A small helical binder against a lysine-rich helical surface of an SR-related splicing factor

The target is a splicing factor, arginine/serine-rich 19-like, from Hydra vulgaris, and the binder is a minibinder of 89 residues. The site sets a mixed chemical problem. Much of the target's surface here is basic, crowded with lysine and arginine, which invites acidic side chains. Running through it is a small nonpolar strip that offers burial to greasy ones, and beside it lies a loop with exposed backbone. A few acidic residues sit among the bases, so negative charge is not welcome everywhere. All structures and outcomes described here are computed rather than measured, and they may be wrong.

Target sequence: MKERSENMGSSKPKSTDYLMRRAKVEEQMKRVLKVYFKNREITKEEYKNILKKAVPQVTLSDSPIIPAKIQSLMTKFVRKCKGQRLREDKKSTKTATKTATKTKKEFAEQQR
Starting binder sequence: NKEDEQMLFIIKQIYKFLKEVDEDEKKVAKKLKKSLRKAFRLLENKDKSFEIKKKDFRKEFKKLYKKFKGKDADDSLLFYIEELIFLLN

Folding the sequences together gives this model.
């Protein structure tokens, strides 16, 4: 059972067990993240980046897939993204004008 | 066989992700769905022509993979397409 790909990228096929586990992980993580995305707590790019990081991390671990633990992990990633965005907004406000960034952001998203 | 079962599973996962593609991905998704349907039927029916068509499917999926990658598609979609391509070697 050498399910681990060593330092190879994509040269080896994944086992059936890996593929089934990954699909289950993806489904449970997407269920949680879609709520955060619909509530505007994360952007589409943040949604994609969280899955890109978290899915392999949990899939490769030997831990059981527990929905409550998946939810806690997704909440942690969302809080990290919000914290990073808040720091970026502070930087932007300091160097740019004190214009209401939220209003401009809404118009930019709506302009087309 | 086990590779056929893996390909059928992967094709099902790709279908799930293709339901929720971005607007600019819909044309590529339509082409991929069409090719996946053909491959799925041959695999499901254990059709001997699948072995003959393997190289053609692989070329088509590689082309579509590059298009999805260029559009920054969902990482899981890219993963499953790449795994399918590998199994078609």
């Amino acid at each position: 059972m050498k399910e681990r790909s060593e330092n190879m990228g994509s040269s080896k096929p994944k086992s059936t067990d890996y593929l089934m586990r990954r699909a289950k992980v993806e489904e449970q993580m997407k269920r949680v993240l879609k709520v955060y995305f619909k509530n505007r707590e994360i952007t589409k790019e943040e949604y994609k980046n969280i899955l890109k990081k978290a899915v392999p991390q949990v899939t490769l671990s030997d831990s059981p897939i527990i929905p409550a633990k998946i939810q806690s992990l997704m909440t942690k990633f969302v809080r990290k993204c919000k914290g990073q965005r808040l720091r970026e907004d502070k930087k932007s406000t300091k160097t740019a004008t004190k214009t209401a960034t939220k209003t401009k952001k809404e118009f930019a998203e709506q302009q087309r | 066989n086990k590779e056929d079962e893996q390909m059928l599973f992967i094709i099902k996962q790709i279908y799930k992700f293709l339901k929720e593609v971005d607007e600019d991905e819909k044309k590529v998704a339509k082409k991929l769905k069409k090719s996946l349907r053909k491959a799925f039927r041959l695999l499901e029916n254990k059709d001997k022509s699948f072995e003959i068509k393997k190289k053609d499917f692989r070329k088509e999926f590689k082309k579509l993979y590059k298009k999805f990658k260029g559009k920054d598609a969902d990482d899981s979609l890219l993963f499953y397409i790449e795994e399918l391509i590998f199994l078609l070697n």

On the target, the nonpolar strip comprises Leu19, Met20 and Ala23, the loop runs from Ser11 to Ser15, and the bases include Arg22, Lys30, Lys34, Lys44 and Lys48. The starting binder covers the strip with Phe9, Ile10 and Phe79 from its helices 1 and 4, and places acids such as Glu20 and Asp22 against the lysines. It serves as the first current lead.

Round 1 combines two substitutions, Asp22Tyr and Phe79Ile. Binder Asp22, in a loop, forms salt bridges with target Lys44 and Lys48; Phe79, in helix 4, lies against Lys14, Tyr18, Leu19 and Arg22. If both are made, the binder is predicted to bind the target worse, so the starting design remains the lead. The variant has no reliably predicted placement, so its contacts cannot be read. Tyrosine lacks the charge that pairs with lysine, and isoleucine lacks an aromatic ring; either loss may matter, and the pair cannot be separated.

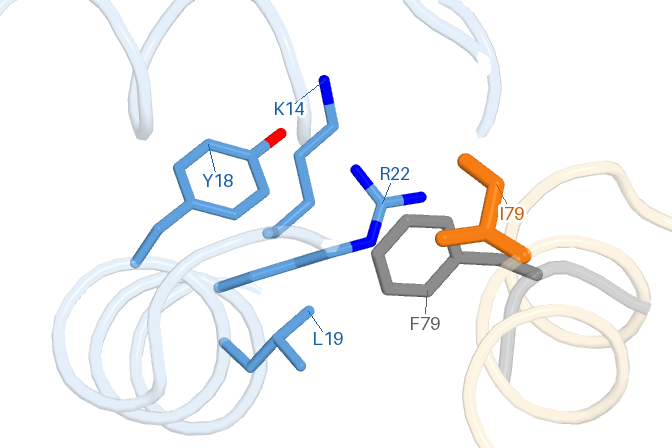
Close-up of Phe79Ile, with the old side chain in gray, the new one in orange and target residues Lys14, Tyr18, Leu19 and Arg22 in blue. Only one of the repeated predictions is pictured each time, with dashes for its possible hydrogen bonds; the description keeps to bonds found in a majority of the models.

Round 2 pairs Phe9Met with Glu82Arg. Phe9, in helix 1, rests on target Leu19 and Met20, while Glu82, in helix 4, has no lasting contact with the target. Against the current lead, the pair likely loses on binding and is not kept. Again no dependable pose emerges. Methionine is nonpolar but not aromatic, and arginine brings positive charge towards a basic target; the second is perhaps the plainer liability, though the round does not isolate it.

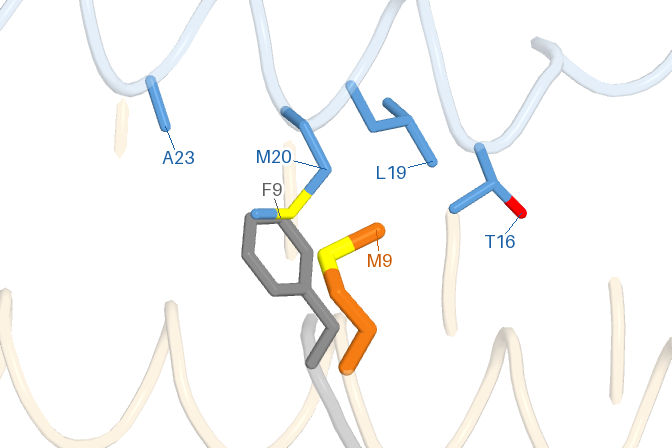
Close-up of Phe9Met with target residues Thr16, Leu19, Met20 and Ala23.

Round 3 tests Ser76Arg. Ser76, near the start of helix 4, hydrogen-bonds to target Glu26. With Ser76Arg, this binder is predicted to grip the target far worse, and the lead stands. The model does not settle on a placement for the variant. Arginine could in principle pair with Glu26, but it is much larger than serine and adds positive charge to a neighborhood that already holds Arg22 and Lys30, which probably counts against it.

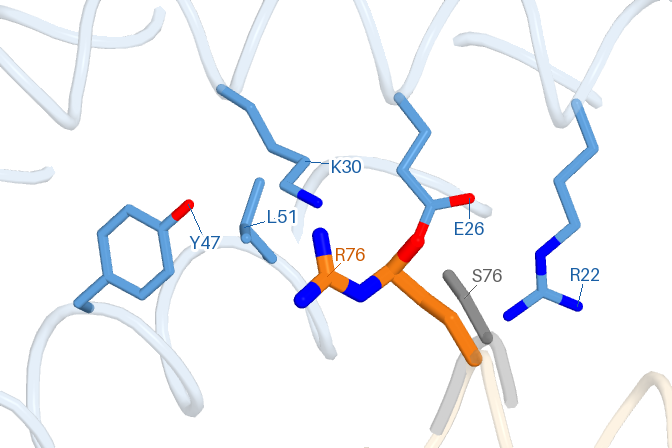
Close-up of Ser76Arg with target residues Arg22, Glu26, Lys30, Tyr47 and Leu51.

Round 4 tests Glu83Pro. Glu83, in helix 4, lies against target Lys14 and its side chain hydrogen-bonds to that residue's backbone. Carrying Glu83Pro, the complex with the target is predicted to be far less stable than the current lead, which is retained. No trustworthy pose is available. Proline cannot make the side-chain hydrogen bond and tends to disrupt a helix, so either effect could contribute.

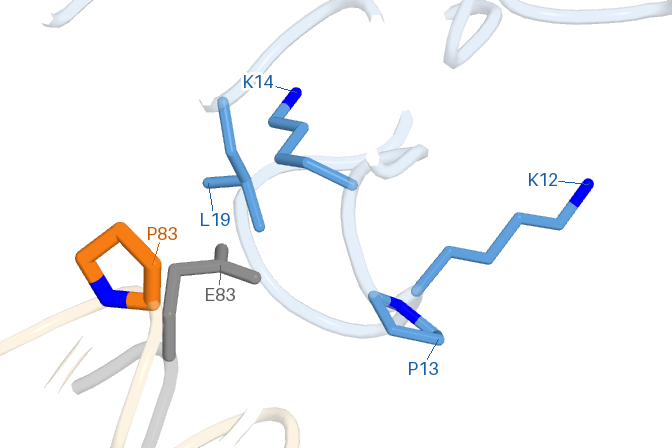
Close-up of Glu83Pro, the variant laid onto the earlier design's pose, with target residues Lys12, Pro13, Lys14 and Leu19.

Round 5 tests Phe86Leu. Phe86, further along helix 4, makes only a marginal contact with target Ser10. The verdict on Phe86Leu is improved binding, as predicted, and the substitution is carried forward in a new lead. Leu86 now sits against target Pro13. A smaller nonpolar side chain may simply suit this spot beside the loop better than a bulky ring.

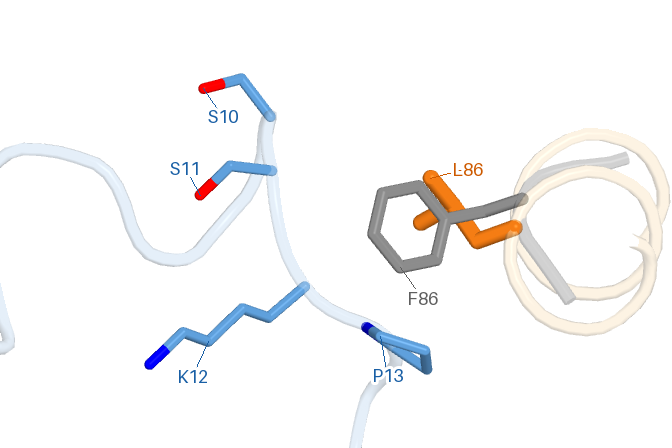
Close-up of Phe86Leu with target residues Ser10, Ser11, Lys12 and Pro13.

Round 6 combines Lys67Glu and Asp74Glu. Lys67, in helix 3, has no lasting contact with the target, and neither does Asp74, in the loop before helix 4, in the current lead. If both are made, the binder is predicted to bind the target far better, and both enter the new lead. Glu74 forms a salt bridge with target Lys30 and lies against Lys48, although it also comes near the like-charged Glu26. Elsewhere, Phe9 loses Ala23 and Tyr80 loses its contacts with Glu26. Residue 67 still touches nothing. The longer acid at 74 probably reaches the lysines better, but how much Lys67Glu adds is unknown.

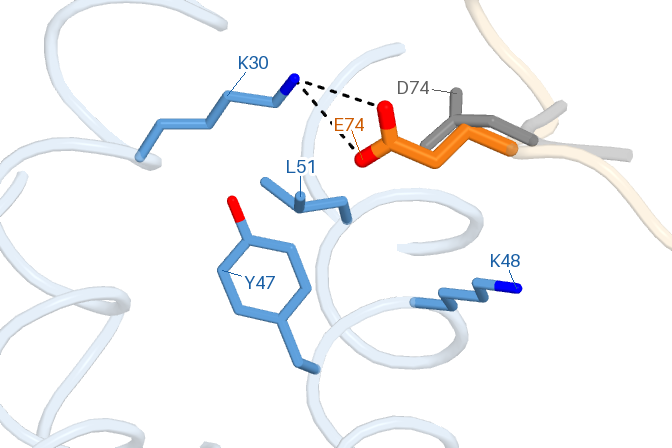
Close-up of Asp74Glu with target residues Lys30, Tyr47, Lys48 and Leu51.

Round 7 returns to helix 1 with Phe9Leu. In the current lead, Phe9 covers target Leu19 and Met20. Against that lead, Phe9Leu likely ties on binding, and phenylalanine is kept. Leu9 retains Leu19 but not Met20, while binder Tyr80 regains its hydrogen bond and contact with Glu26. Leucine is smaller but still nonpolar, which may be why the change costs little.

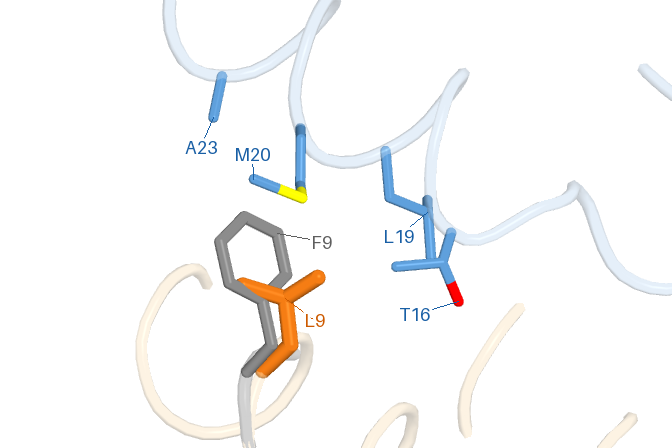
Close-up of Phe9Leu with target residues Thr16, Leu19, Met20 and Ala23.

Round 8 tests Glu83Leu. As before, Glu83 lies against target Lys14 and hydrogen-bonds to its backbone. With Glu83Leu, this binder is predicted to grip the target far worse, and the lead is unchanged. The pose itself shifts, and Leu83 now rests on Leu19 and Met20. Leucine gains nonpolar contact but cannot form the side-chain hydrogen bond to Lys14, a likely part of the loss.

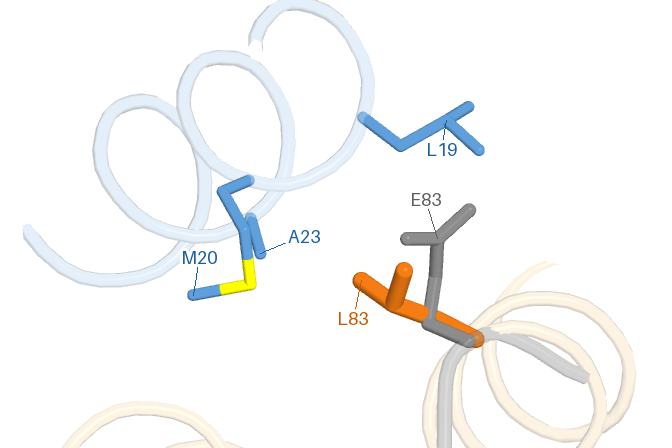
Close-up of Glu83Leu, the old binder laid onto the new pose, with target residues Leu19, Met20 and Ala23.

Round 9 tests Ser76Ile. Ser76 now hydrogen-bonds to both Arg22 and Glu26 of the target. Carrying Ser76Ile, the complex is predicted to be far less stable than the current lead, which stays in place. The variant's position is not reliably resolved. Isoleucine is bulkier than serine and its side chain cannot hydrogen-bond, a poor match for two charged neighbors.

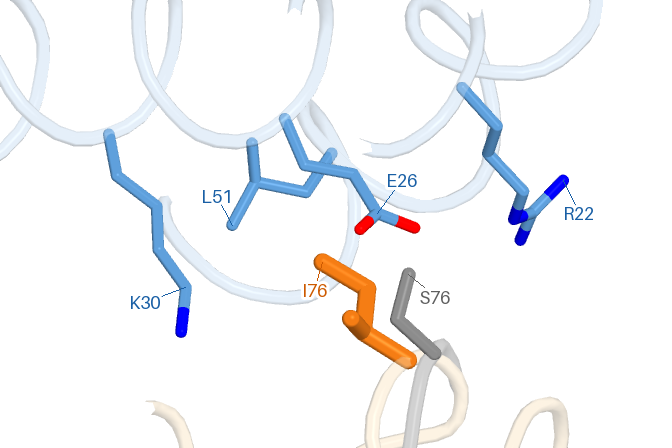
Close-up of Ser76Ile with target residues Arg22, Glu26, Lys30 and Leu51.

Round 10 combines two helix 1 substitutions, Ile10Glu and Phe17Ala. Ile10 lies on target Leu19, and Phe17 lies against Glu26. The verdict on the pair is strongly reduced binding, by prediction, and neither is kept. No contacts can be read with confidence. Glutamate places a charge where a nonpolar residue met leucine, and alanine gives up most of the surface of phenylalanine; both plausibly hurt, in unknown proportion.

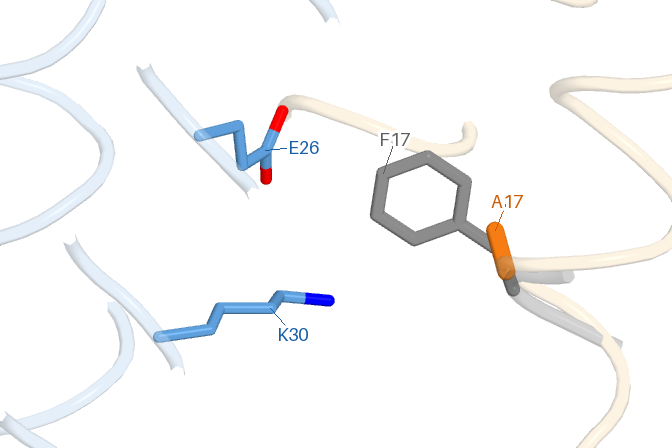
Close-up of Phe17Ala, the variant laid onto the earlier design's pose, with target residues Glu26 and Lys30.

Round 11 combines Phe79Gly and Tyr80Phe in helix 4. Phe79 covers Lys14, Tyr18, Leu19 and Arg22 of the target, while Tyr80 has only slight contact with Leu19, Arg22 and Ala23. If both are made, the binder is predicted to bind the target far worse, and the lead is kept. The prediction offers no firm pose. Glycine removes the whole side chain from a broad contact, probably the heavier loss, but the effect of Tyr80Phe is not isolated.

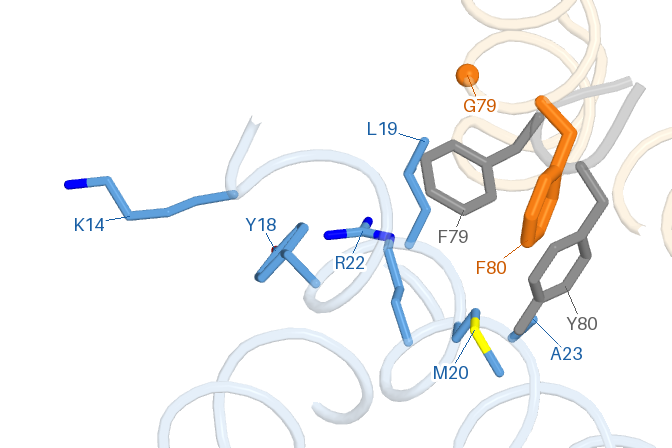
Close-up of Phe79Gly and Tyr80Phe with target residues Lys14, Tyr18, Leu19, Met20, Arg22 and Ala23.

Round 12 tests Glu83Gln, again where the side chain hydrogen-bonds to the backbone of target Lys14. Against the current lead, Glu83Gln likely wins on binding, and it is carried forward. Gln83 keeps both the hydrogen bond and the contact with Lys14. Elsewhere, Phe9 regains Ala23, and Tyr80 regains its hydrogen bond and contact with Glu26. Glutamine is close to glutamate in size but neutral; the contacts at 83 itself do not explain the gain.

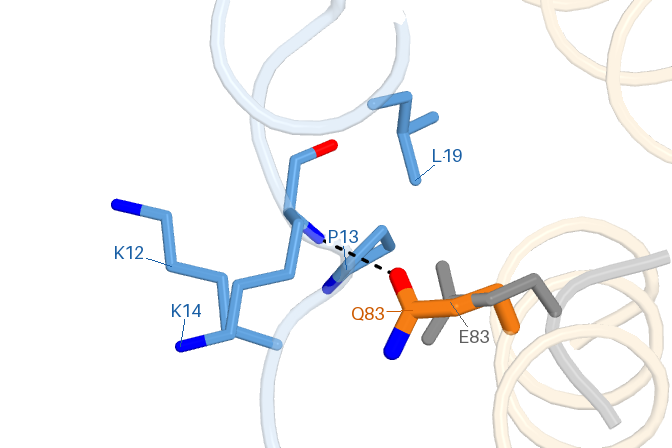
Close-up of Glu83Gln with target residues Lys12, Pro13, Lys14 and Leu19.

Round 13 tests Gln6Asp. Gln6, in helix 1, hydrogen-bonds to target Thr16 and to the backbone of Lys14. With Gln6Asp, this binder is predicted to grip the target about the same, so glutamine stays. Asp6 keeps the hydrogen bond to Thr16 and lies against Thr16 and Leu19, but loses the one to Lys14. The shorter side chain is still polar, and the exchange of contacts may roughly balance.

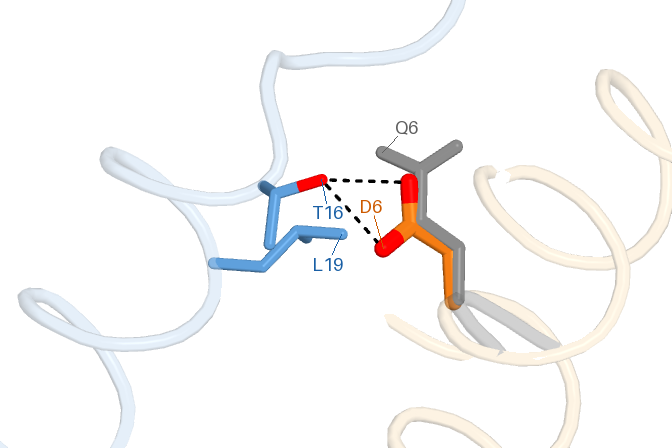
Close-up of Gln6Asp, the old binder laid onto the new pose, with target residues Thr16 and Leu19.

Round 14 tests Gln13Gly. Gln13, in helix 1, only grazes target Ala23. Carrying Gln13Gly, the complex is predicted to be less stable than the current lead, and the substitution is dropped. The slight contact disappears, as do those of Phe9 with Ala23 and Phe17 with Lys30, and Tyr80's hydrogen bond to Glu26. Asp72 and Glu74 also come near the like-charged Glu45 and Glu26. Glycine tends to loosen a helix, which may explain losses away from the site of change.

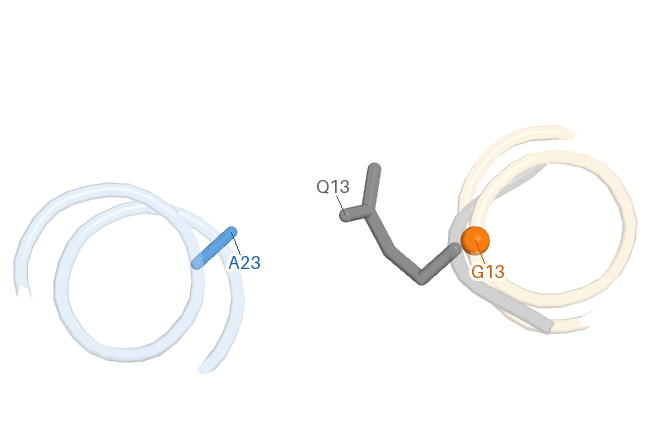
Close-up of Gln13Gly with target residue Ala23.

Round 15 tests Glu25Pro. Glu25, in helix 2, has only a faint contact with target Lys48. The verdict on Glu25Pro is reduced binding, as predicted, and the lead stands. That contact vanishes, along with those of Phe9 with Ala23 and Phe17 with Lys30, and the salt bridge from Asp22 to Lys48. Both the missing charge and proline's poor fit in a helix are possible causes.

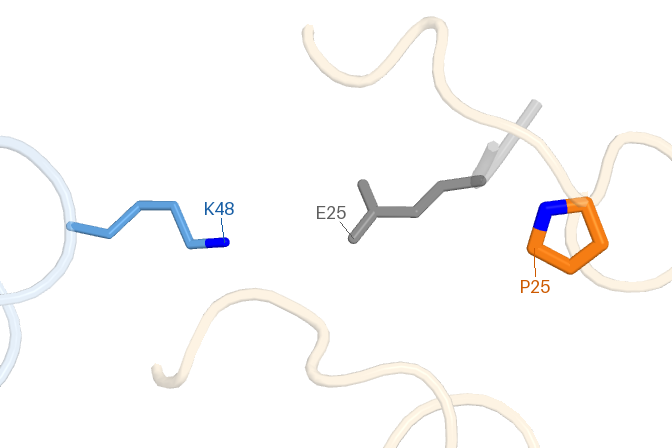
Close-up of Glu25Pro with target residue Lys48.

Round 16 tests Glu25Ala at the same position, where the lead's glutamate still has its faint contact with Lys48. If Glu25Ala is made, the binder is predicted to bind the target equally well, and the lead is not replaced. Ala25 has no lasting contact. Losing the acid alone thus seems to cost little, which points to proline itself as the likelier problem in the previous round.

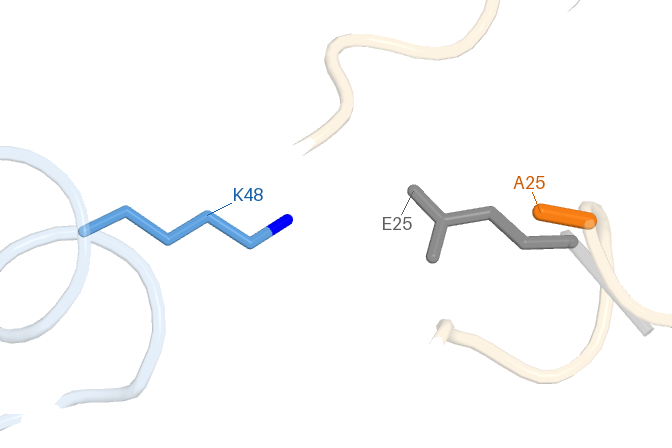
Close-up of Glu25Ala with target residue Lys48.

Round 17 tests Glu74Asp. Glu74 forms a salt bridge with target Lys30 and lies against Lys48. Against the current lead, Glu74Asp likely loses on binding, and glutamate is kept. Asp74 has only a weak contact with Lys30, and Ser76 loses its hydrogen bond to Arg22. The charge is the same, so the shorter side chain is the probable cause.

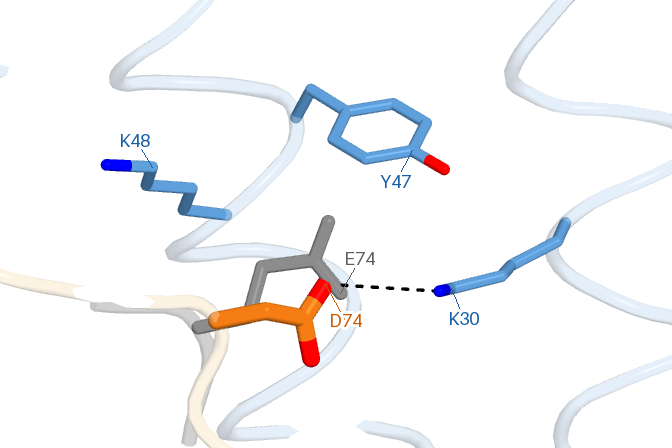
Close-up of Glu74Asp with target residues Lys30, Tyr47 and Lys48.

Round 18 tests Asp72Arg. Asp72, in the loop before helix 4, hydrogen-bonds through its own backbone to target Lys48. With Asp72Arg, this binder is predicted to grip the target about the same, and aspartate stays. The backbone hydrogen bond persists, and Arg72 adds a salt bridge with Glu45. The opposite charges suit each other, yet the extra contact brings no clear predicted gain.

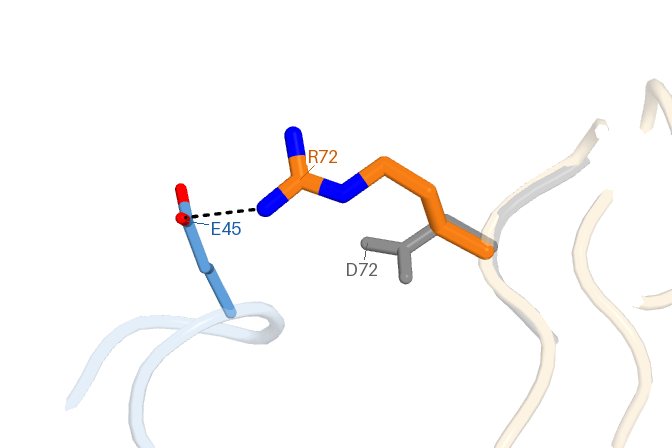
Close-up of Asp72Arg with target residue Glu45.

The best design overall is therefore the lead from round 12, which carries Phe86Leu, Lys67Glu, Asp74Glu and Glu83Gln. It is predicted to bind far better than the starting design.

Final binder sequence: NKEDEQMLFIIKQIYKFLKEVDEDEKKVAKKLKKSLRKAFRLLENKDKSFEIKKKDFRKEFKKLYKEFKGKDAEDSLLFYIEQLILLLN

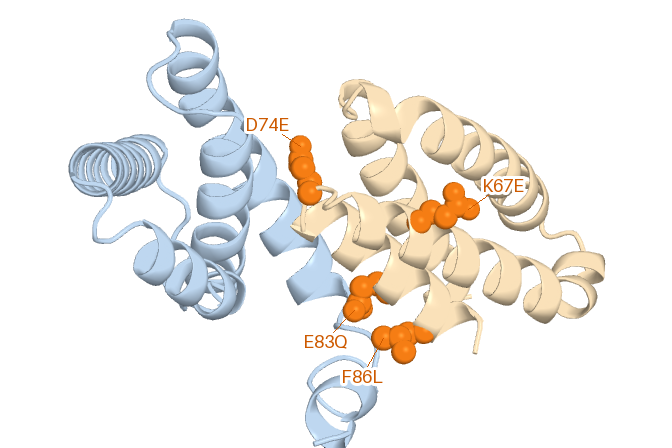
The whole final complex, with the target in pale blue, the binder in pale orange and the side chains that differ from the start as orange spheres.

Taken together, the predictions favor a binder that matches this surface patch by patch. Over the target's Leu19, Met20 and Ala23, they favor nonpolar side chains: phenylalanine or leucine serves at position 9, while Ile10, Phe17 and Phe79 are best left alone, although their replacements were only tried in pairs. Beside Pro13, leucine is preferred to phenylalanine at 86. Against the lysines, acids suit the site, and length matters: glutamate at 74 is favored over aspartate for reaching Lys30 and Lys48. Glu20 pairs with Lys34 and Asp22 with Lys44 and Lys48; the first was never varied, and the second only alongside another change. At 83, a side chain that hydrogen-bonds to the backbone of Lys14 is wanted, with glutamine ahead of glutamate. At 76, small and polar serine is favored, since both larger replacements are predicted to be far worse. Positions 6, 25 and 72 are more forgiving, accepting aspartate, alanine and arginine respectively at little predicted cost. What to avoid is proline at helix positions 25 and 83, glycine at 13, leucine at 83, and bulk at 76.